Target, a STAS domain-containing protein from Rhodobacterales (possibly a single domain of it): MSSSHTIELPARLGTGDVKALIDELRTTADQDLTIDAGKVTHLGTLCLQALIAGAKAHVANGTDLSFTNSGEVFLQQLALFGLSPELIQGGLE

Starting design, a 92-residue minibinder: DEDLYEAIKAILKRLRKKFKDNDKASSLLSFLLDFDDVDKWAAADDDDDDDESADAYKEAFADLLTLFASKISEVDPDDDDVKKLVKYAKKQ

The site is mostly helical. It combines nonpolar target residues, including V18, I22, L46, I52, A53 and F81, with polar ones such as R26, Q49 and K56. The binder meets it with helix 2, helix 3 and the loop between them. All structures and binding effects described here are computed, not measured. Each round edits the best design so far, called the template, and is compared with it.

## Round 1: W41A and Y57F

Binder loop residue W41 rests on target V18 and L46, and Y57 in helix 3 on target A53. What do W41A and Y57F do together?

Predicted binding is about the same, so the template stays. A41 only grazes target L46, while F57, in a shifted pose, meets target I22, Q49 and A50. A loss and a gain may cancel.

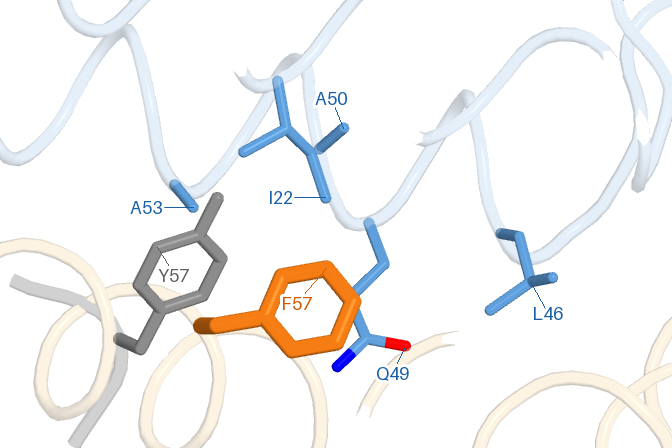
Y57F, with the old side chain gray and the new one orange, near target I22, Q49 and A50 in blue. Throughout, dashed lines are the polar contacts of just the one model drawn; a bond that most other predictions lack is treated as absent in the text.

## Round 2: A42D and S53E

The backbone of binder loop residue A42 hydrogen-bonds to target R26, which S53 in helix 3 scarcely reaches. How do A42D and S53E fare?

The prediction hardly moves, and neither is kept. E53 forms a salt bridge with target R26 while D42 has no stable contact, perhaps trading one link for another.

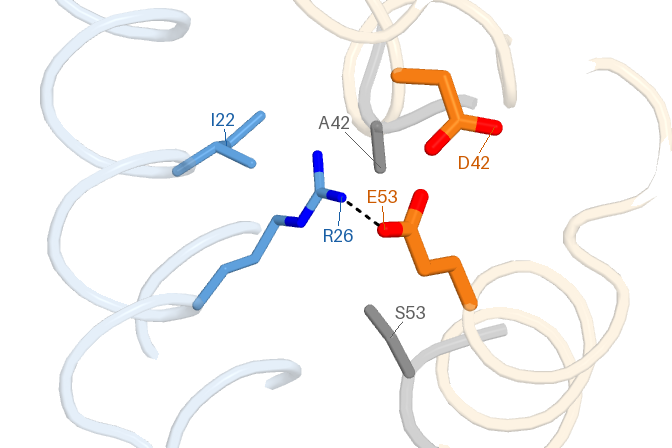
S53E and A42D near target I22 and R26.

## Round 3: L67M

Binder L67, in helix 3, brushes target L83 and L87. Does L67M matter?

It is computed to be neutral and is dropped. M67 only skims those residues and target G82, suggesting a peripheral position.

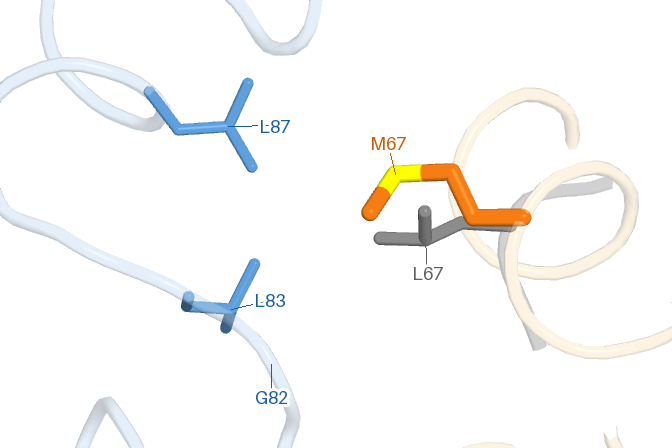
L67M beside target G82, L83 and L87.

## Round 4: L28R and V38I

Binder L28 in helix 2 lies against target F81, and loop residue V38 against target L46 and Q49. What follows from L28R and V38I?

The pair is expected to hurt and is discarded. No reliable pose emerges, so the new contacts are unknown. A charge beside target F81 could be costly, but neither edit is tested alone.

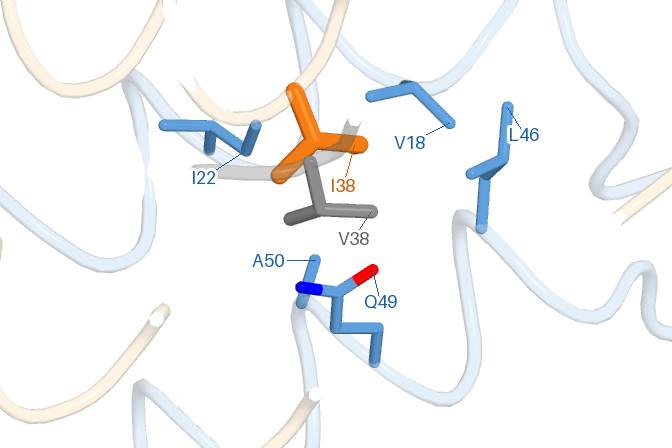
V38I with target L46 and Q49.

## Round 5: S27R

Binder S27, in helix 2, makes only faint contact with target F81. What does S27R change?

Predicted binding is stronger, and S27R enters the template. R27 lies against target L80 and F81 and hydrogen-bonds to the L80 backbone. Arginine's length probably lets it cover nonpolar surface while its tip reaches a polar partner.

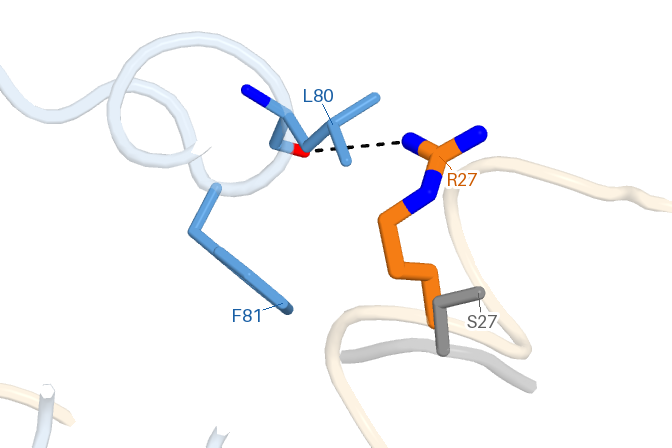
S27R beside target L80 and F81.

## Round 6: F68H

Binder F68, in helix 3, also leans on target F81. How does F68H compare?

It comes out behind in the prediction, so F68 remains. H68 hydrogen-bonds to the backbone of target F81, which apparently does not repay the lost nonpolar packing.

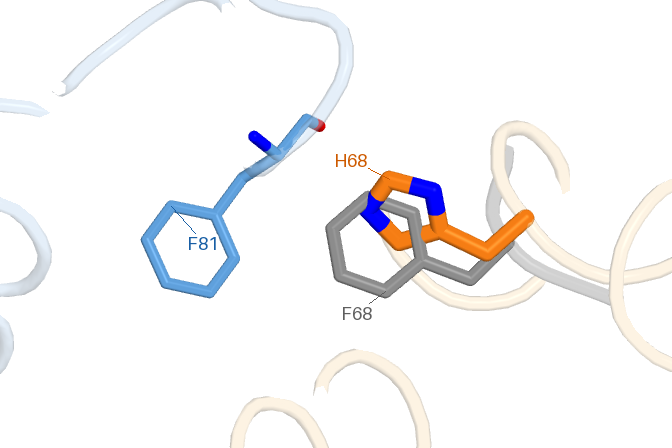
F68H next to target F81.

## Round 7: V38L and S53M

In this template, binder V38 contacts target L46 and Q49, and binder S53 rests on target R26. What comes of V38L with S53M?

Predicted binding is essentially unchanged, and the template stands. The pose shifts, with M53 reaching target L25, R26 and A53, while L38 nearly loses its partners and binder R27 loses its hydrogen bond. These changes may offset each other.

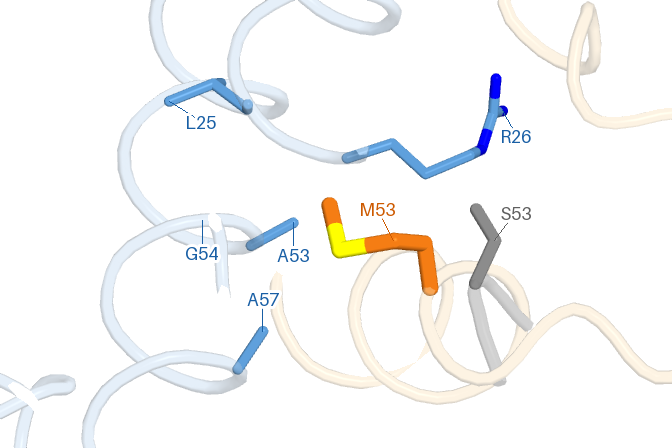
S53M near target L25, R26 and A53.

## Round 8: S53M and K87A

Binder S53 still rests on target R26, while K87 in helix 4 has no lasting target contact. What if S53M is paired with K87A?

The pair is computed to be highly favorable, and both edits join the template. M53 covers target R26, A53 and G54. Binder D51 gains a salt bridge to target R26, and binder A56 and Y57 gain contact with target A53 and Q49, respectively. Methionine fitting against small residues is a plausible cause, though A87, still off the interface, may contribute indirectly.

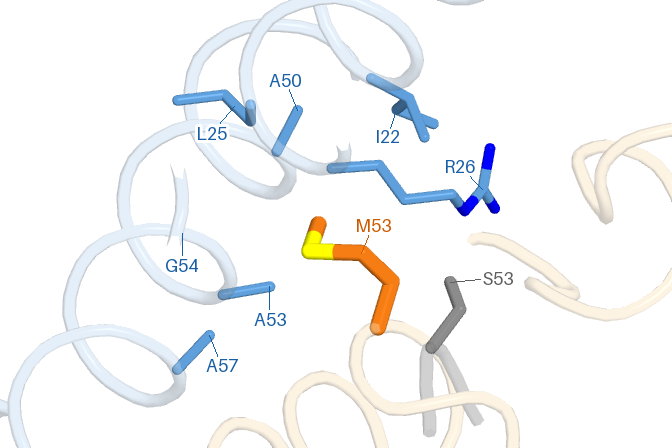
S53M among target R26, A53 and G54.

## Round 9: Y57F and E59S

Binder Y57 now sits against target I22, Q49, A50 and A53, and nearby E59 grazes target K56. What is the effect of Y57F and E59S?

Predicted binding is much weaker, and both are dropped. F57 keeps those neighbors and adds a backbone hydrogen bond to target Q49, and S59 bonds to target K56. However, the pose shifts, and binder R27 loses its hydrogen bond and its packing on target F81, which may be part of the cost.

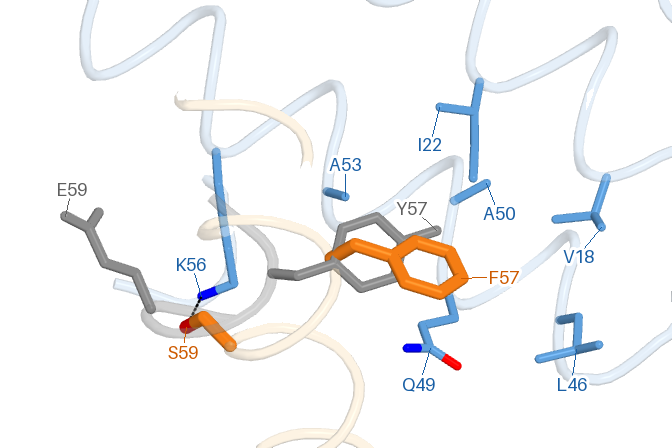
Y57F and E59S with target I22, Q49, A53 and K56.

## Round 10: D63S

Binder D63, in helix 3, forms a salt bridge with target K56 and touches target L92. What happens when D63S removes the charge?

The two designs are about level in the prediction, and D63 stays. S63 hydrogen-bonds to target K56 and still touches target L92, so a short polar side chain seems sufficient.

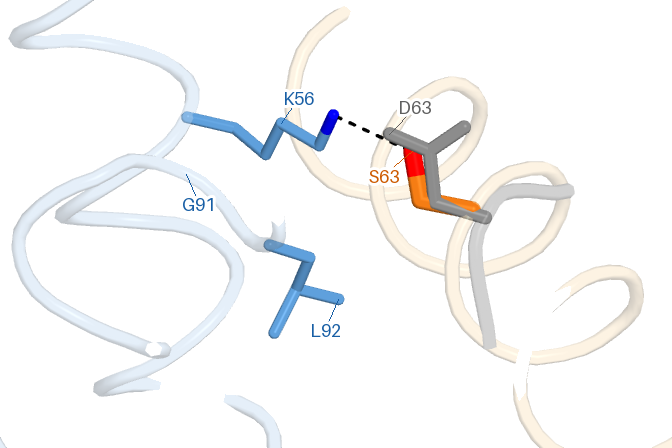
D63S near target K56 and L92.

## Round 11: A60K

Binder A60, in helix 3, lightly touches target I52, A53, K56 and L92. How does the longer side chain of A60K do?

It is computed to be unfavorable and is not kept. K60 hydrogen-bonds to target Q49 and presses on target I52, A53 and K56, but binder F35 loses contact with Q49. Lysine may crowd an already occupied space.

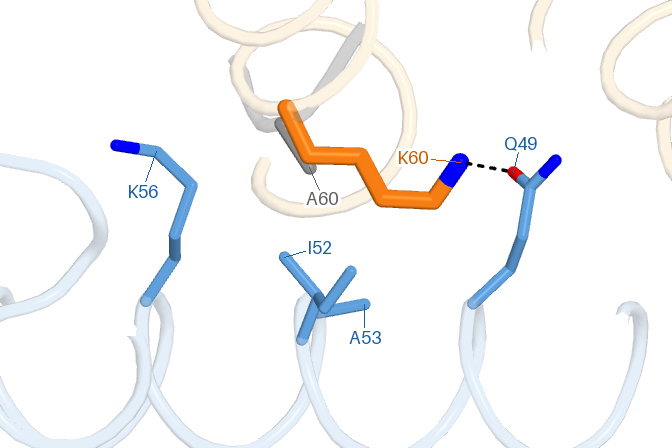
A60K among target Q49, I52, A53 and K56.

## Round 12: R27K

Binder R27 covers target L80 and F81 and bonds to the L80 backbone. What does R27K, which keeps the charge, do?

It falls far behind in the prediction, and R27 is retained. K27 hardly reaches target L80, the hydrogen bond is gone and the pose shifts. Arginine's reach and broad guanidinium group probably matter more than charge alone.

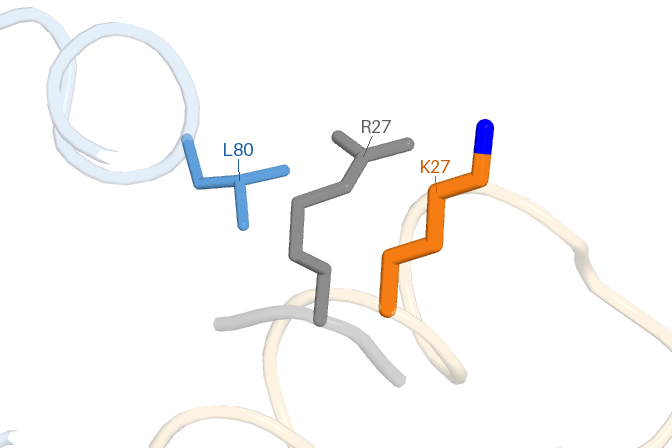
R27K near target L80, with the old binder laid onto the new pose.

## Round 13: W41L and Y57E

Binder W41 now contacts target V18, K19 and I22, and its backbone bonds to target R26. With binder Y57 on target I22, Q49, A50 and A53, how do W41L and Y57E fare?

They are expected to hurt greatly, so the template holds. L41 keeps only target V18, and E57 only target A53. Losing two aromatic rings likely uncovers a largely nonpolar patch, though each edit's share is unknown.

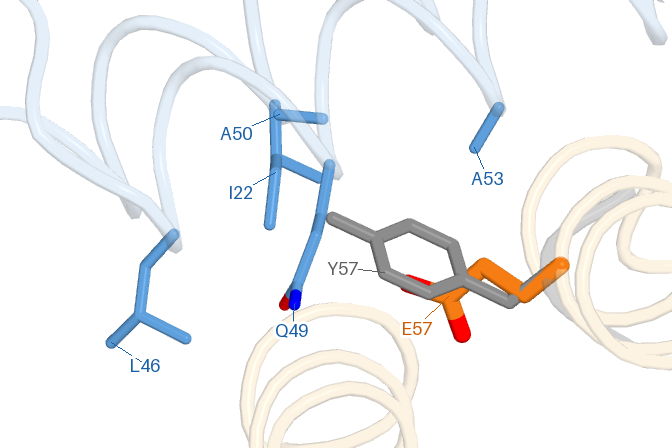
Y57E with target I22, Q49, A50 and A53.

## Round 14: A10K and Y57F

Binder A10, in helix 1, has no stable target contact, whereas binder Y57 meets target I22, Q49, A50 and A53. What about A10K with Y57F?

Predicted binding is far weaker, and neither edit is carried forward. K10 stays off the target and F57 keeps tyrosine's neighbors, but the pose shifts and binder R27 loosens as in round 9. The shared Y57F is a suspect, although its pairing in round 1 is computed to be neutral.

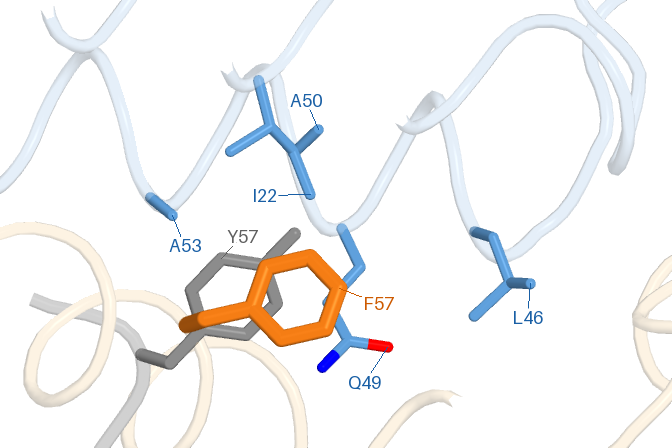
Y57F beside target I22, Q49, A50 and A53.

## Round 15: F35V

Binder loop residue F35 lies on target Q49. Does F35V make a difference?

Little changes in predicted binding, and F35 stays. V35 contacts target L46 in a shifted pose. Binder R27 loosens here too, so that alone cannot explain rounds 9 and 14.

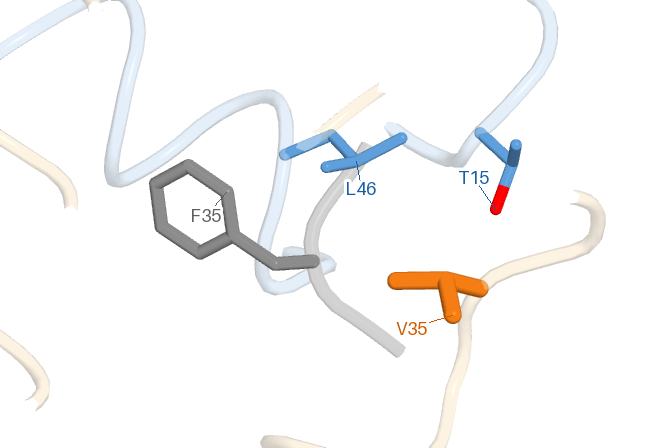
F35V near target T15 and L46, with the old binder laid onto the new pose.

## Round 16: A60R

Binder A60 lies just within reach of target I52, A53, K56 and L92. What does A60R bring?

It is computed to be strongly unfavorable and is set aside. R60 bonds to target Q49 and touches target I52, while binder F35 and Y57 lose Q49 and binder L64 loses I52. Like lysine, arginine seems to gain contacts at its neighbors' expense.

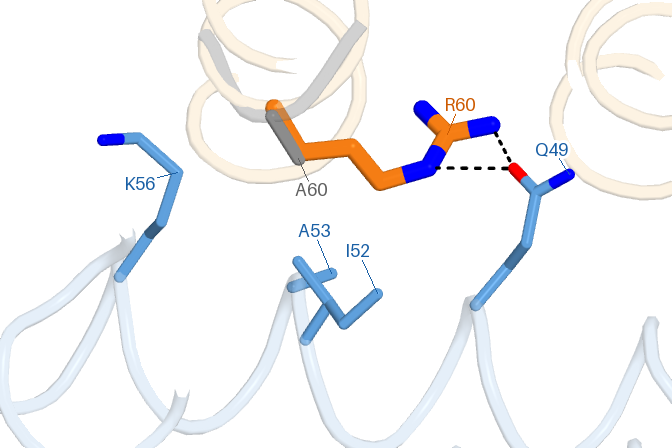
A60R among target Q49, I52, A53 and K56.

## Round 17: M53T

Binder M53 spans target R26, A53 and G54. How does M53T compare?

Predicted binding is much weaker, so M53 remains. T53 reaches only target R26, whose salt bridge passes from binder D51 to D50, and binder E52 loses a hydrogen bond to target N61. This single edit supports a role for methionine's long, flexible side chain.

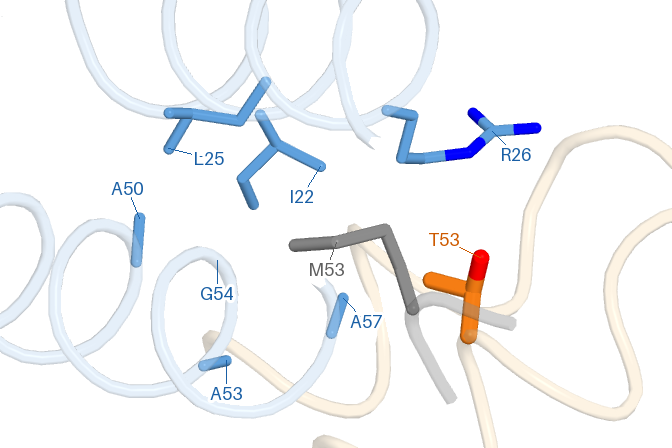
M53T near target R26, A53 and G54.

## Round 18: Y57F and F68H

Binder Y57 contacts target I22, Q49, A50 and A53, and binder F68 contacts target F81. What results from combining Y57F and F68H?

The pair comes out behind in the prediction and is dropped. F57 loses target Q49, and H68 again swaps packing for a bond to the target backbone. Given round 6, F68H could account for this by itself.

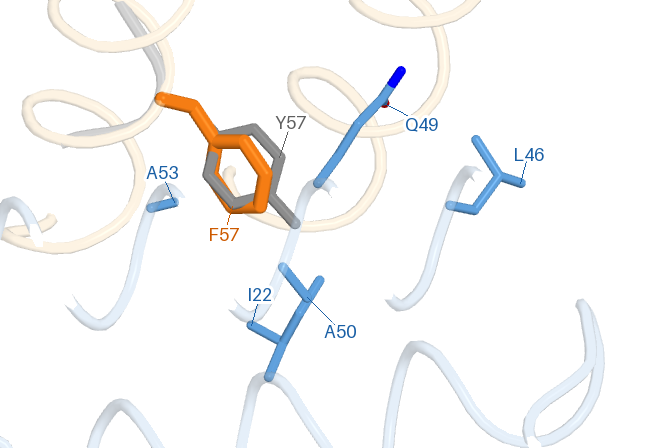
Y57F near target I22, Q49, A50 and A53.

## Round 19: D63Q

Binder D63 pairs with target K56 and rests on target L92. Where does D63Q leave the design?

It is expected to hurt, and D63 is kept. Q63 hydrogen-bonds to target K56 and touches target L92, just as serine does, so these contacts do not explain the difference.

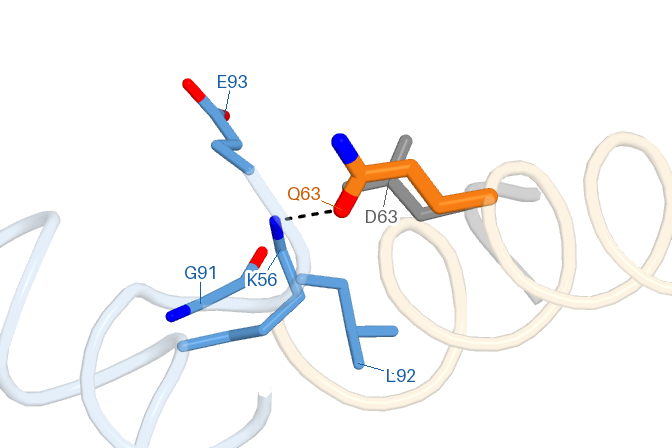
D63Q beside target K56 and L92.

## Which design is best overall?

The round 8 template, carrying S27R, S53M and K87A, comes out far ahead of the start in the prediction, with a confidently modelled interface.

Its sequence: DEDLYEAIKAILKRLRKKFKDNDKASRLLSFLLDFDDVDKWAAADDDDDDDEMADAYKEAFADLLTLFASKISEVDPDDDDVKKLVAYAKKQ

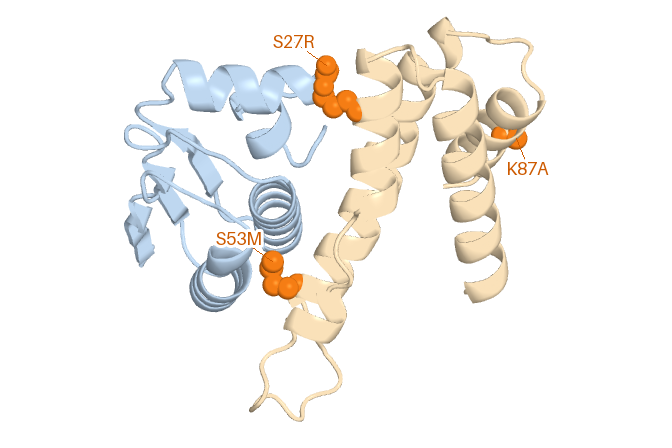
The final complex, with the target pale blue, the binder pale orange and side chains that differ from the start as orange spheres.

## What does this target want from a binder?

The predictions favor arginine at binder position 27, reaching target L80 and F81, and methionine at 53, spanning target R26, A53 and G54. They also favor nonpolar packing on target F81, supplied by binder F68 alongside L28 and F31. Aromatic binder residues W41 and Y57 cover the patch around target I22, though the evidence for them comes only from paired edits. Binder position 60 does best small, and 63 suits a short polar residue, aspartate or serine, facing target K56. Binder positions 35 and 67 tolerate the nonpolar replacements tried.

In the binder, the predictions argue against lysine at 27, threonine at 53, long basic residues at 60, glutamine at 63 and histidine at 68. Less certainly, they discourage arginine at 28 and replacing Y57. A new hydrogen bond appears to be a poor trade when it displaces existing packing.